# Fitting a minibinder to an antibiotic biosynthesis monooxygenase

The surface that concerned us lay on an antibiotic biosynthesis monooxygenase from a Chloroflexota bacterium. It spanned two helical stretches and a short loop, with charged side chains interspersed among glycines and other small residues. Against it sat a 69-residue minibinder with two helices.

Target sequence: MKSSVAEGLYMAEHASIVRLTRFQPASGKRDELIRRLVDGAEGIRELEGCFGAQICTVRENPDVIVAISRWASQAAVDNFLRTTEAQRAEVAKLTATPPSVEHLISAT

Starting binder: PPRLPPEEMTPEQQAEYRERRRALFRPHMEAFQRLLEENPELRSPEKFNGVFDAFMAAWRAALAEMDAQ

Computed backbone of the complex, before any changes:
Amino acid sequence: MKSSVAEGLYMAEHASIVRLTRFQPASGKRDELIRRLVDGAEGIRELEGCFGAQICTVRENPDVIVAISRWASQAAVDNFLRTTEAQRAEVAKLTATPPSVEHLISAT
Amino acid sequence: PPRLPPEEMTPEQQAEYRERRRALFRPHMEAFQRLLEENPELRSPEKFNGVFDAFMAAWRAALAEMDAQ
């Protein structure tokens, strides 16, 4: 009766995408940037296909703020990009340089 | 429906709660998107953050009400 342990270990991790965005706050805008990002992440976690969203500082480079979000599929990422376009544009105005973006694909 | 703190929920209860949150969020997000589509002037720098904050506040209030039940 019992399904194999291997079946219990296979989560829906395939085609997982991690979106990593690095922000350099404009002078005097660090706290506002963090506030807008943290607020935004709260909504992002509720989007279809989101497995998590977190705003971090970088211990080795405290001037950099990092947004990390995890997605079930490219379709989930595409929907996130479409629905958050205006908010992301407003956040970018708080940065000294354009935010840098990487989409990381699960090696497993 | 269980009223356990999140850290005391089973994985099944956590998944159910997560889906309830998303089901609550979806109509708020869709209404916000429709508002921006029908009123493009609200995307301006002077207005957008206020509209976004109002949308998030409405959803947070609905979530607080759901959690209190």

One target helix presented R36, D39, G40, E42, G43, R45 and E46, then ran into the loop from L47 to C50. The other stretch offered T83, E85, A86, Q87, E90, V91 and K93.

All structures and outcomes came from computation, and none was measured in the laboratory. Each candidate was made from, and compared with, the best design so far, which we will call the template.

## 1. P45G

P45G yielded a binder predicted to grip the target more firmly than the starting template. The proline, in a binder loop, had only grazed the target's E90 and K93, whereas glycine made a backbone hydrogen bond to E90. Proline has no amide hydrogen to donate, so supplying one, along with more flexibility, probably explained the gain. This candidate became the template.

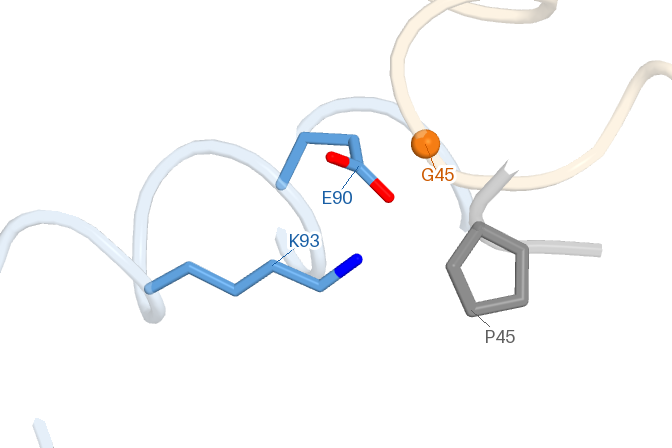
P45G near the target's E90 and K93, with the old side chain gray, the new one orange and target residues blue. The close-ups each come from a single predicted structure, whose polar contacts are dashed; the description keeps to bonds found in a majority of the models.

## 2. N49R+D53A

For N49R+D53A, predicted affinity stayed level with the template. On the binder's second helix, R49 formed a salt bridge with the target's E90 but, like the asparagine before it, lay against the target's R36, now pairing like charges. A53 gave up the aspartate's salt bridge to R36. Gains and costs may have cancelled, and the template stood.

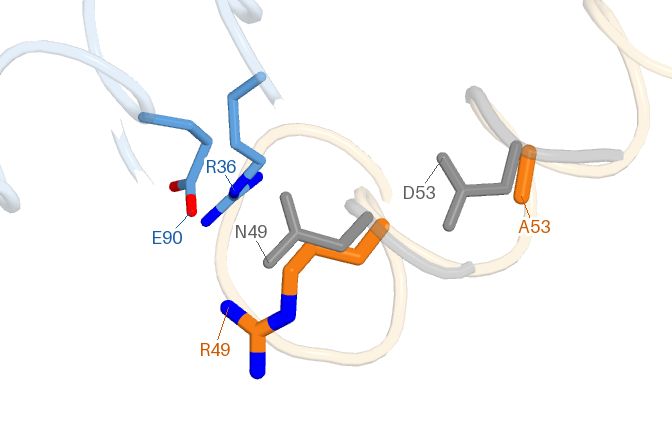
N49R+D53A beside the target's R36 and E90.

## 3. F48Y

The computed outcome for F48Y, set against the template, was a wash. This second-helix ring still rested on the target's A86, Q87 and E90, and tyrosine added hydrogen bonding to Q87. Elsewhere, the binder's N-terminal region picked up contacts while its Q33 stopped packing on the target's T83. The extra bonding brought no apparent net benefit, and phenylalanine stayed.

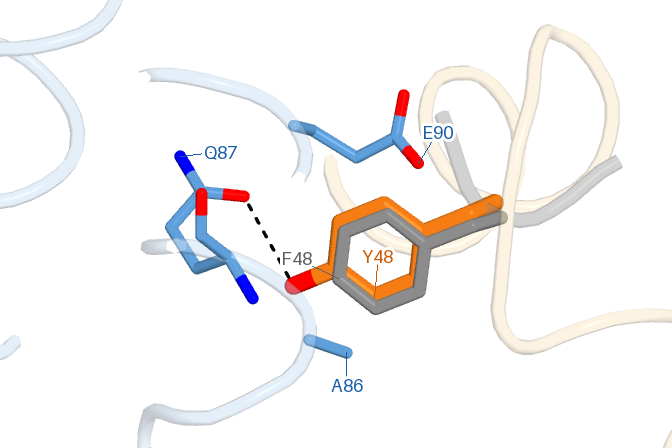
F48Y with the target's A86, Q87 and E90.

## 4. Q14L+R21Q

After Q14L+R21Q, the binder was expected to bind more loosely than the template. On its first helix, position 14 had no steady target contact either way. R21, however, had packed on the target's E46 and formed a salt bridge with it, while glutamine hardly reached it. That was the likelier cost, although the binder's R18 picked up a bridge to E46. Neither change was kept.

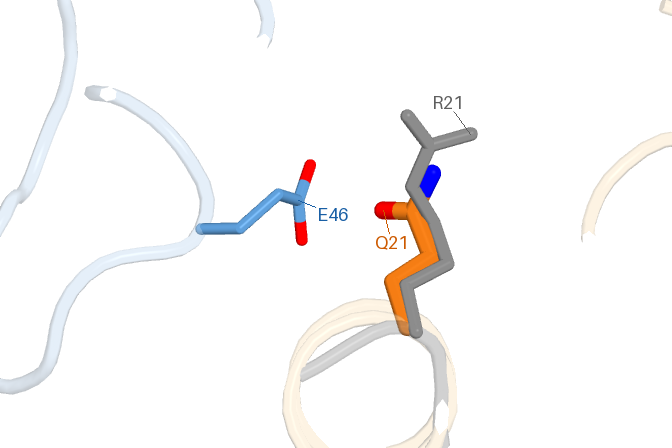
R21Q next to the target's E46.

## 5. N49W+W59F

N49W+W59F was predicted to enhance affinity over the template. Where asparagine had touched only the target's R36, tryptophan spread across R36, E90 and V91, plausibly because a broad ring suits valine and the hydrocarbon stems of charged side chains.

Farther along the second helix, F59 kept the contact with the target's E46 but left E42, against which the binder's M56 and R60 now packed. M56 also reached the target's G43. We could not divide the credit between the changes, and both entered the template.

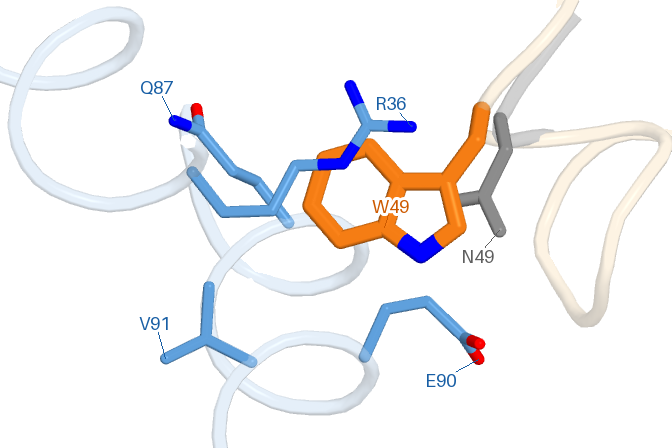
N49W among the target's R36, Q87, E90 and V91.

## 6. Q33L

Q33L gave a binder modelled to hold the target just as firmly as the template. Leucine preserved the first helix's packing on the target's T83 but lost glutamine's hydrogen bond to that residue's backbone. The bond therefore seemed dispensable, and the template was unchanged.

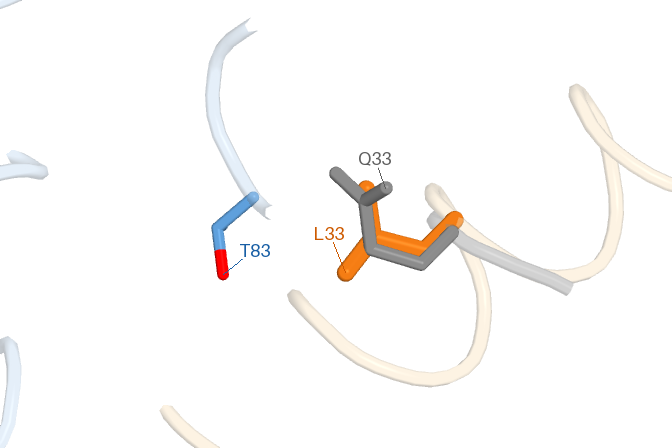
Q33L beside the target's T83.

## 7. M56R

With M56R, computed affinity remained at the template's level. Methionine had packed on the target's E42 and G43. Arginine instead formed salt bridges with D39 and E42, also packing on D39 and hydrogen bonding to its backbone. But the binder's R60 lost its own bridge to D39, so the newcomer may mostly have taken over a neighbor's job. Methionine stayed.

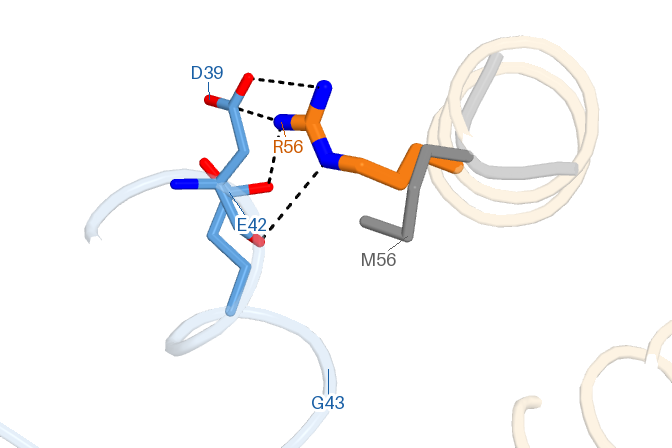
M56R with the target's D39, E42 and G43.

## 8. F25N+Q33Y

The predicted result of F25N+Q33Y was a large loss against the template. F25, on the first helix, had covered the target's G43 and E46, but asparagine reached only E46. Glycine leaves an open patch of helix that a flat ring can cover, and the binder's M29 moving onto it was apparently no substitute.

Y33 packed on the target's T83 and hydrogen bonded to Q87, while the binder's F48 lost A86 and its F52 lost Q87. Either change could have contributed, and both were dropped.

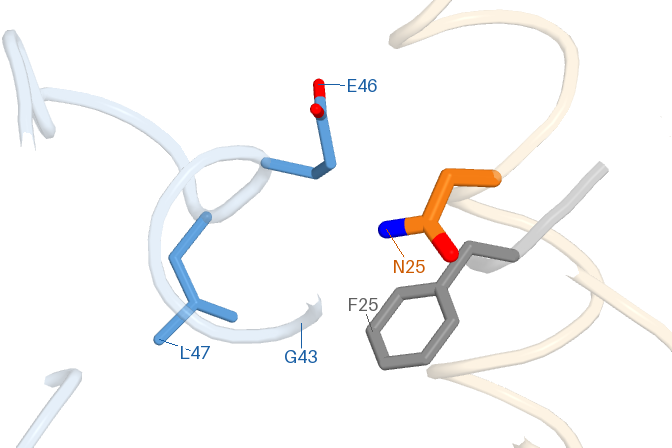
F25N facing the target's G43, E46 and L47.

## 9. E8Q

After E8Q, the binder was predicted to bind much as the template did. Neither side chain at this binder loop position made steady contact with the target, so removing the charge presumably had little to act on. It was not carried forward.

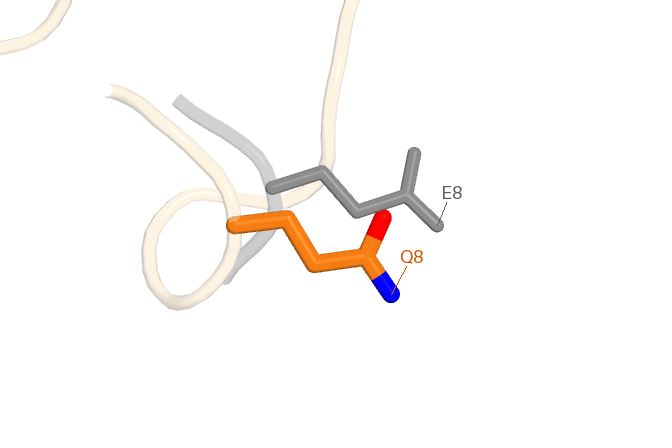
E8Q, with the old binder laid onto the new pose and no target residue close enough to draw.

## 10. R22K+R60Q

R22K+R60Q came out as preserving the template's predicted affinity. On the first helix, lysine kept arginine's packing on the target's E46 and its hydrogen bonds to the backbone of R45 and C50, adding L47. On the second, Q60 lost the salt bridges to the target's D39 and E42. Either those bridges mattered little or lysine made up for them. We kept the template.

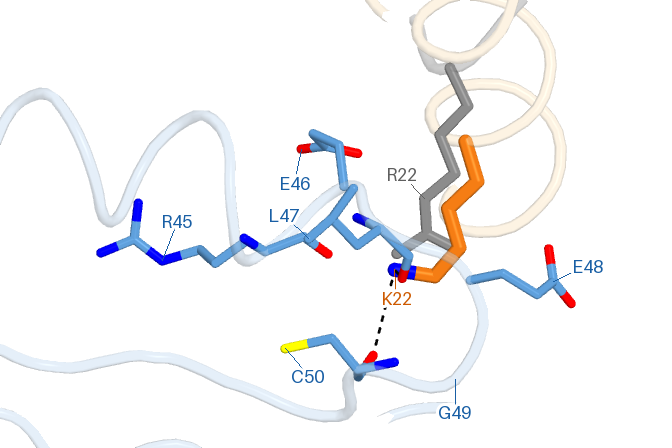
R22K against the target's R45 through C50.

## 11. R43S+R60W

R43S+R60W produced a binder with a weaker predicted grip than the template. In the binder's loop, R43 had formed a salt bridge with the target's E85 and packed on A86, while serine only brushed the surface. W60 still packed on the target's E42 but could not pair with its charge or that of D39. Since losing R60 had been tolerated in the previous candidate, suspicion fell on R43S, though tryptophan's bulk could also have hurt. Both arginines stayed.

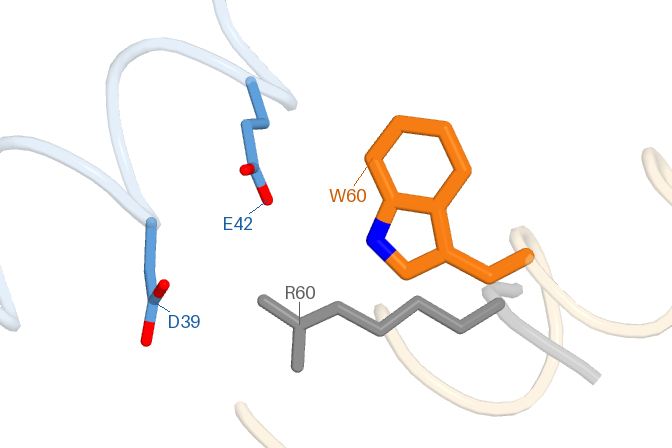
R60W near the target's D39 and E42.

## 12. R22I

For R22I, expected affinity held level with the template. Isoleucine gave up hydrogen bonding to the backbone of the target's R45 and C50 and packed on E48 instead of E46. The binder's R18 stepped in at C50, and its F25 gained contact with L47, which may have compensated. The template stood.

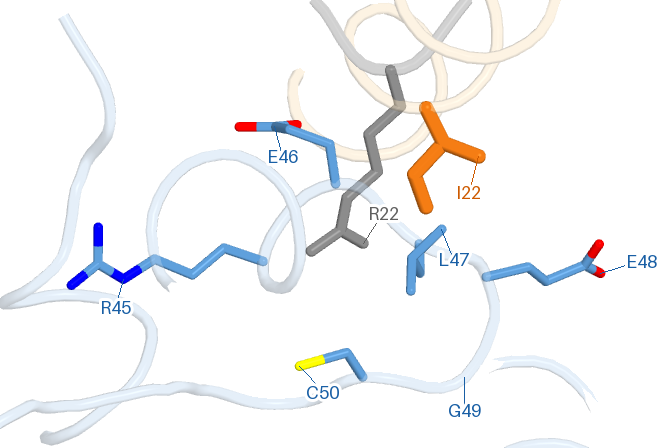
R22I along the target's R45 through C50.

## 13. F25S+D53Q

Relative to the template, F25S+D53Q was a computed loss. Serine left the target's G43 and scarcely met E46. Q53 lost the salt bridge to the target's R36, although it also removed a like charge near D39. The binder's M29 spread over G43, E46 and L47, while its M56 lost G43. Again a loss accompanied removal of the ring at 25, and again a second change shared the suspicion. Neither was kept.

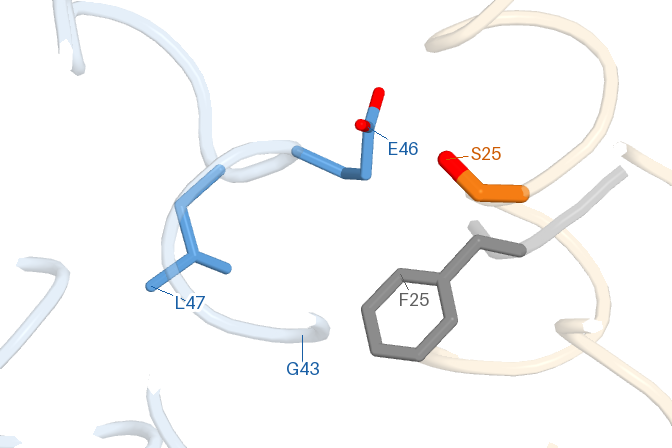
F25S opposite the target's G43, E46 and L47.

## 14. S44P+F52L

With S44P+F52L, the binder was predicted to bind less tightly than the template. Binder loop position 44 only skimmed the target's E90 and K93, before and after. On the second helix, F52 had spanned the target's D39 and Q87, linking the two helical stretches, but leucine reached only Q87. The shorter reach or a stiffer loop could have been responsible, and we retained the template.

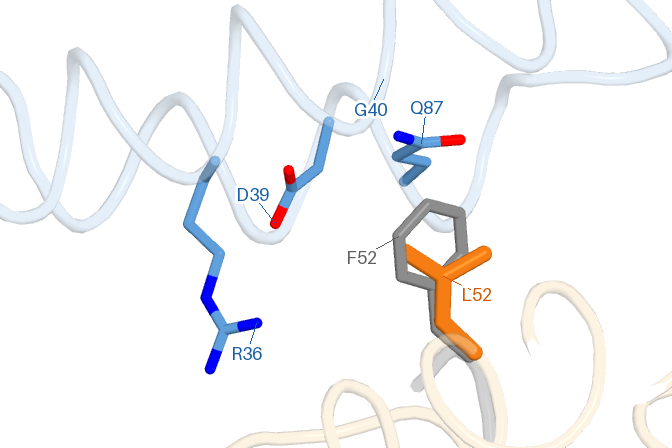
F52L amid the target's R36, D39, G40 and Q87.

## 15. W49D

W49D was modelled as lowering affinity from the template's level. Aspartate replaced tryptophan's packing on the target's R36, E90 and V91 with a salt bridge to R36, and brought a like charge near E90. The binder's D53 also lost its bridge to R36. This single change suggested that broad coverage served better here than a charge caught between opposite charges. Tryptophan stayed.

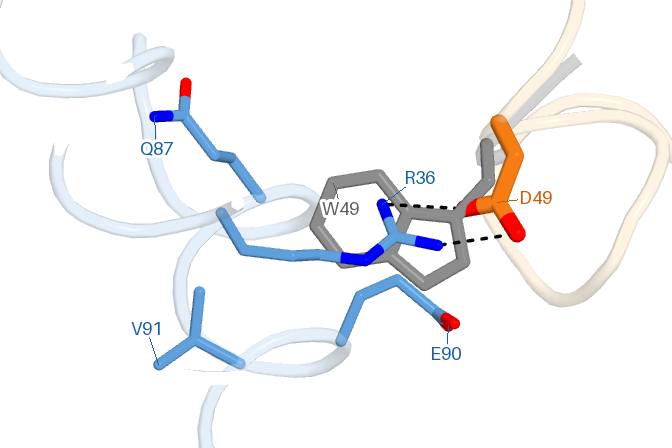
W49D surrounded by the target's R36, Q87, E90 and V91.

## 16. F25L+D53I

F25L+D53I yielded a binder predicted to grip far less firmly than the template. Leucine packed on the target's E46 but missed G43, and I53 traded the salt bridge to R36 for a glancing touch. The binder's F59 moved onto the target's E42 and G43 as its M56 left G43. Hydrophobic character alone seemed insufficient at 25, though the change at 53 may have added to the damage. Both were discarded.

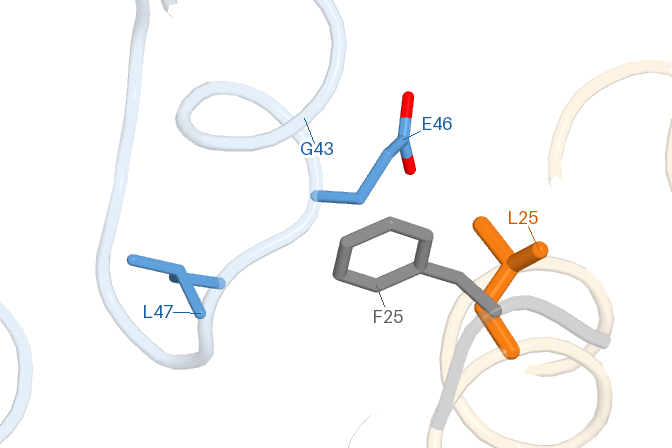
F25L beside the target's G43, E46 and L47.

## 17. R22A

For R22A, computed affinity was about that of the template. Alanine lost the hydrogen bonds to the target's R45 and C50 and hardly touched E46. The binder's R26 also lost its bridge to the target's E48, while its E19 no longer sat near that like charge. For all its contacts, R22 appeared to add little overall. The template was unchanged.

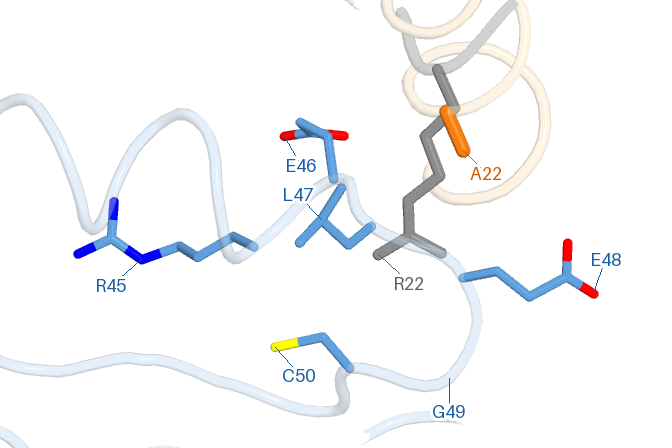
R22A across from the target's R45 through C50.

## 18. R26A

The predicted outcome for R26A was neither gain nor loss against the template. Alanine removed the first helix's salt bridge to the target's E48 and made no steady contact of its own. Such a bridge may be worth little when water competes for both charges. The change was not adopted.

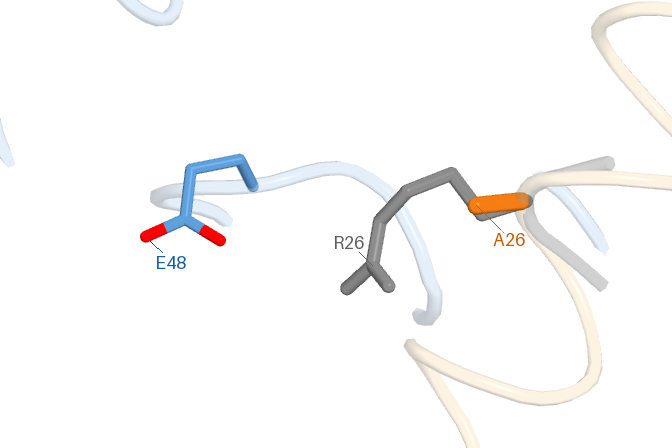
R26A near the target's E48.

## 19. R22F+F48Y

After R22F+F48Y, the binder was expected to hold on more loosely than the template. F22 packed on the target's E46 without arginine's backbone hydrogen bonds. Y48 kept the packing on A86, Q87 and E90 and hydrogen bonded to the Q87 backbone. The binder's R26 lost E48, and its F52 lost Q87.

Other substitutions at 22 had been tolerated, as had F48Y on an earlier template, so the contacts did not clearly explain this result. The two larger rings may have disturbed the fit. Neither was kept.

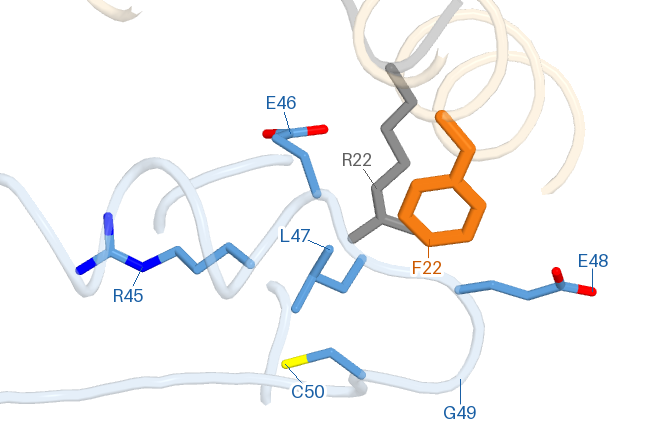
R22F alongside the target's R45 through C50.

## The final design

The best design was candidate 5, carrying P45G+N49W+W59F. Its predicted binding was far better than that of the starting binder, and its interface was modelled with confidence.

Final binder: PPRLPPEEMTPEQQAEYRERRRALFRPHMEAFQRLLEENPELRSGEKFWGVFDAFMAAFRAALAEMDAQ

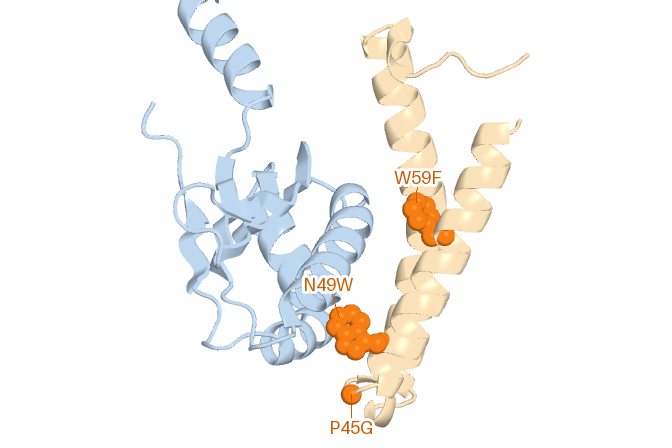
The whole final complex, with the target pale blue, the binder pale orange and the side chains that differ from the start as orange spheres.

## What this target wanted

The predictions favored broad aromatic coverage and a loop able to offer its backbone. The clearest support, from single changes, was for binder G45, hydrogen bonding to the target's E90, and binder W49, lying across R36, E90 and V91. They also favored keeping F25 over the target's G43 and E46, F52 between D39 and Q87, and the arginines at 21 and 43 facing E46 and E85, though these were only ever changed in pairs. F59 accompanied a gain but was never tested alone.

There was more freedom at binder positions 8, 22, 26, 33 and 56, and either phenylalanine or tyrosine served at 48 when nothing else changed. The predictions argued against proline at 45, aspartate at 49 and, less directly, smaller side chains at 25 or 52. Extra salt bridges and side-chain hydrogen bonds did not by themselves improve predicted binding, so the favored approach was to preserve the close packing first.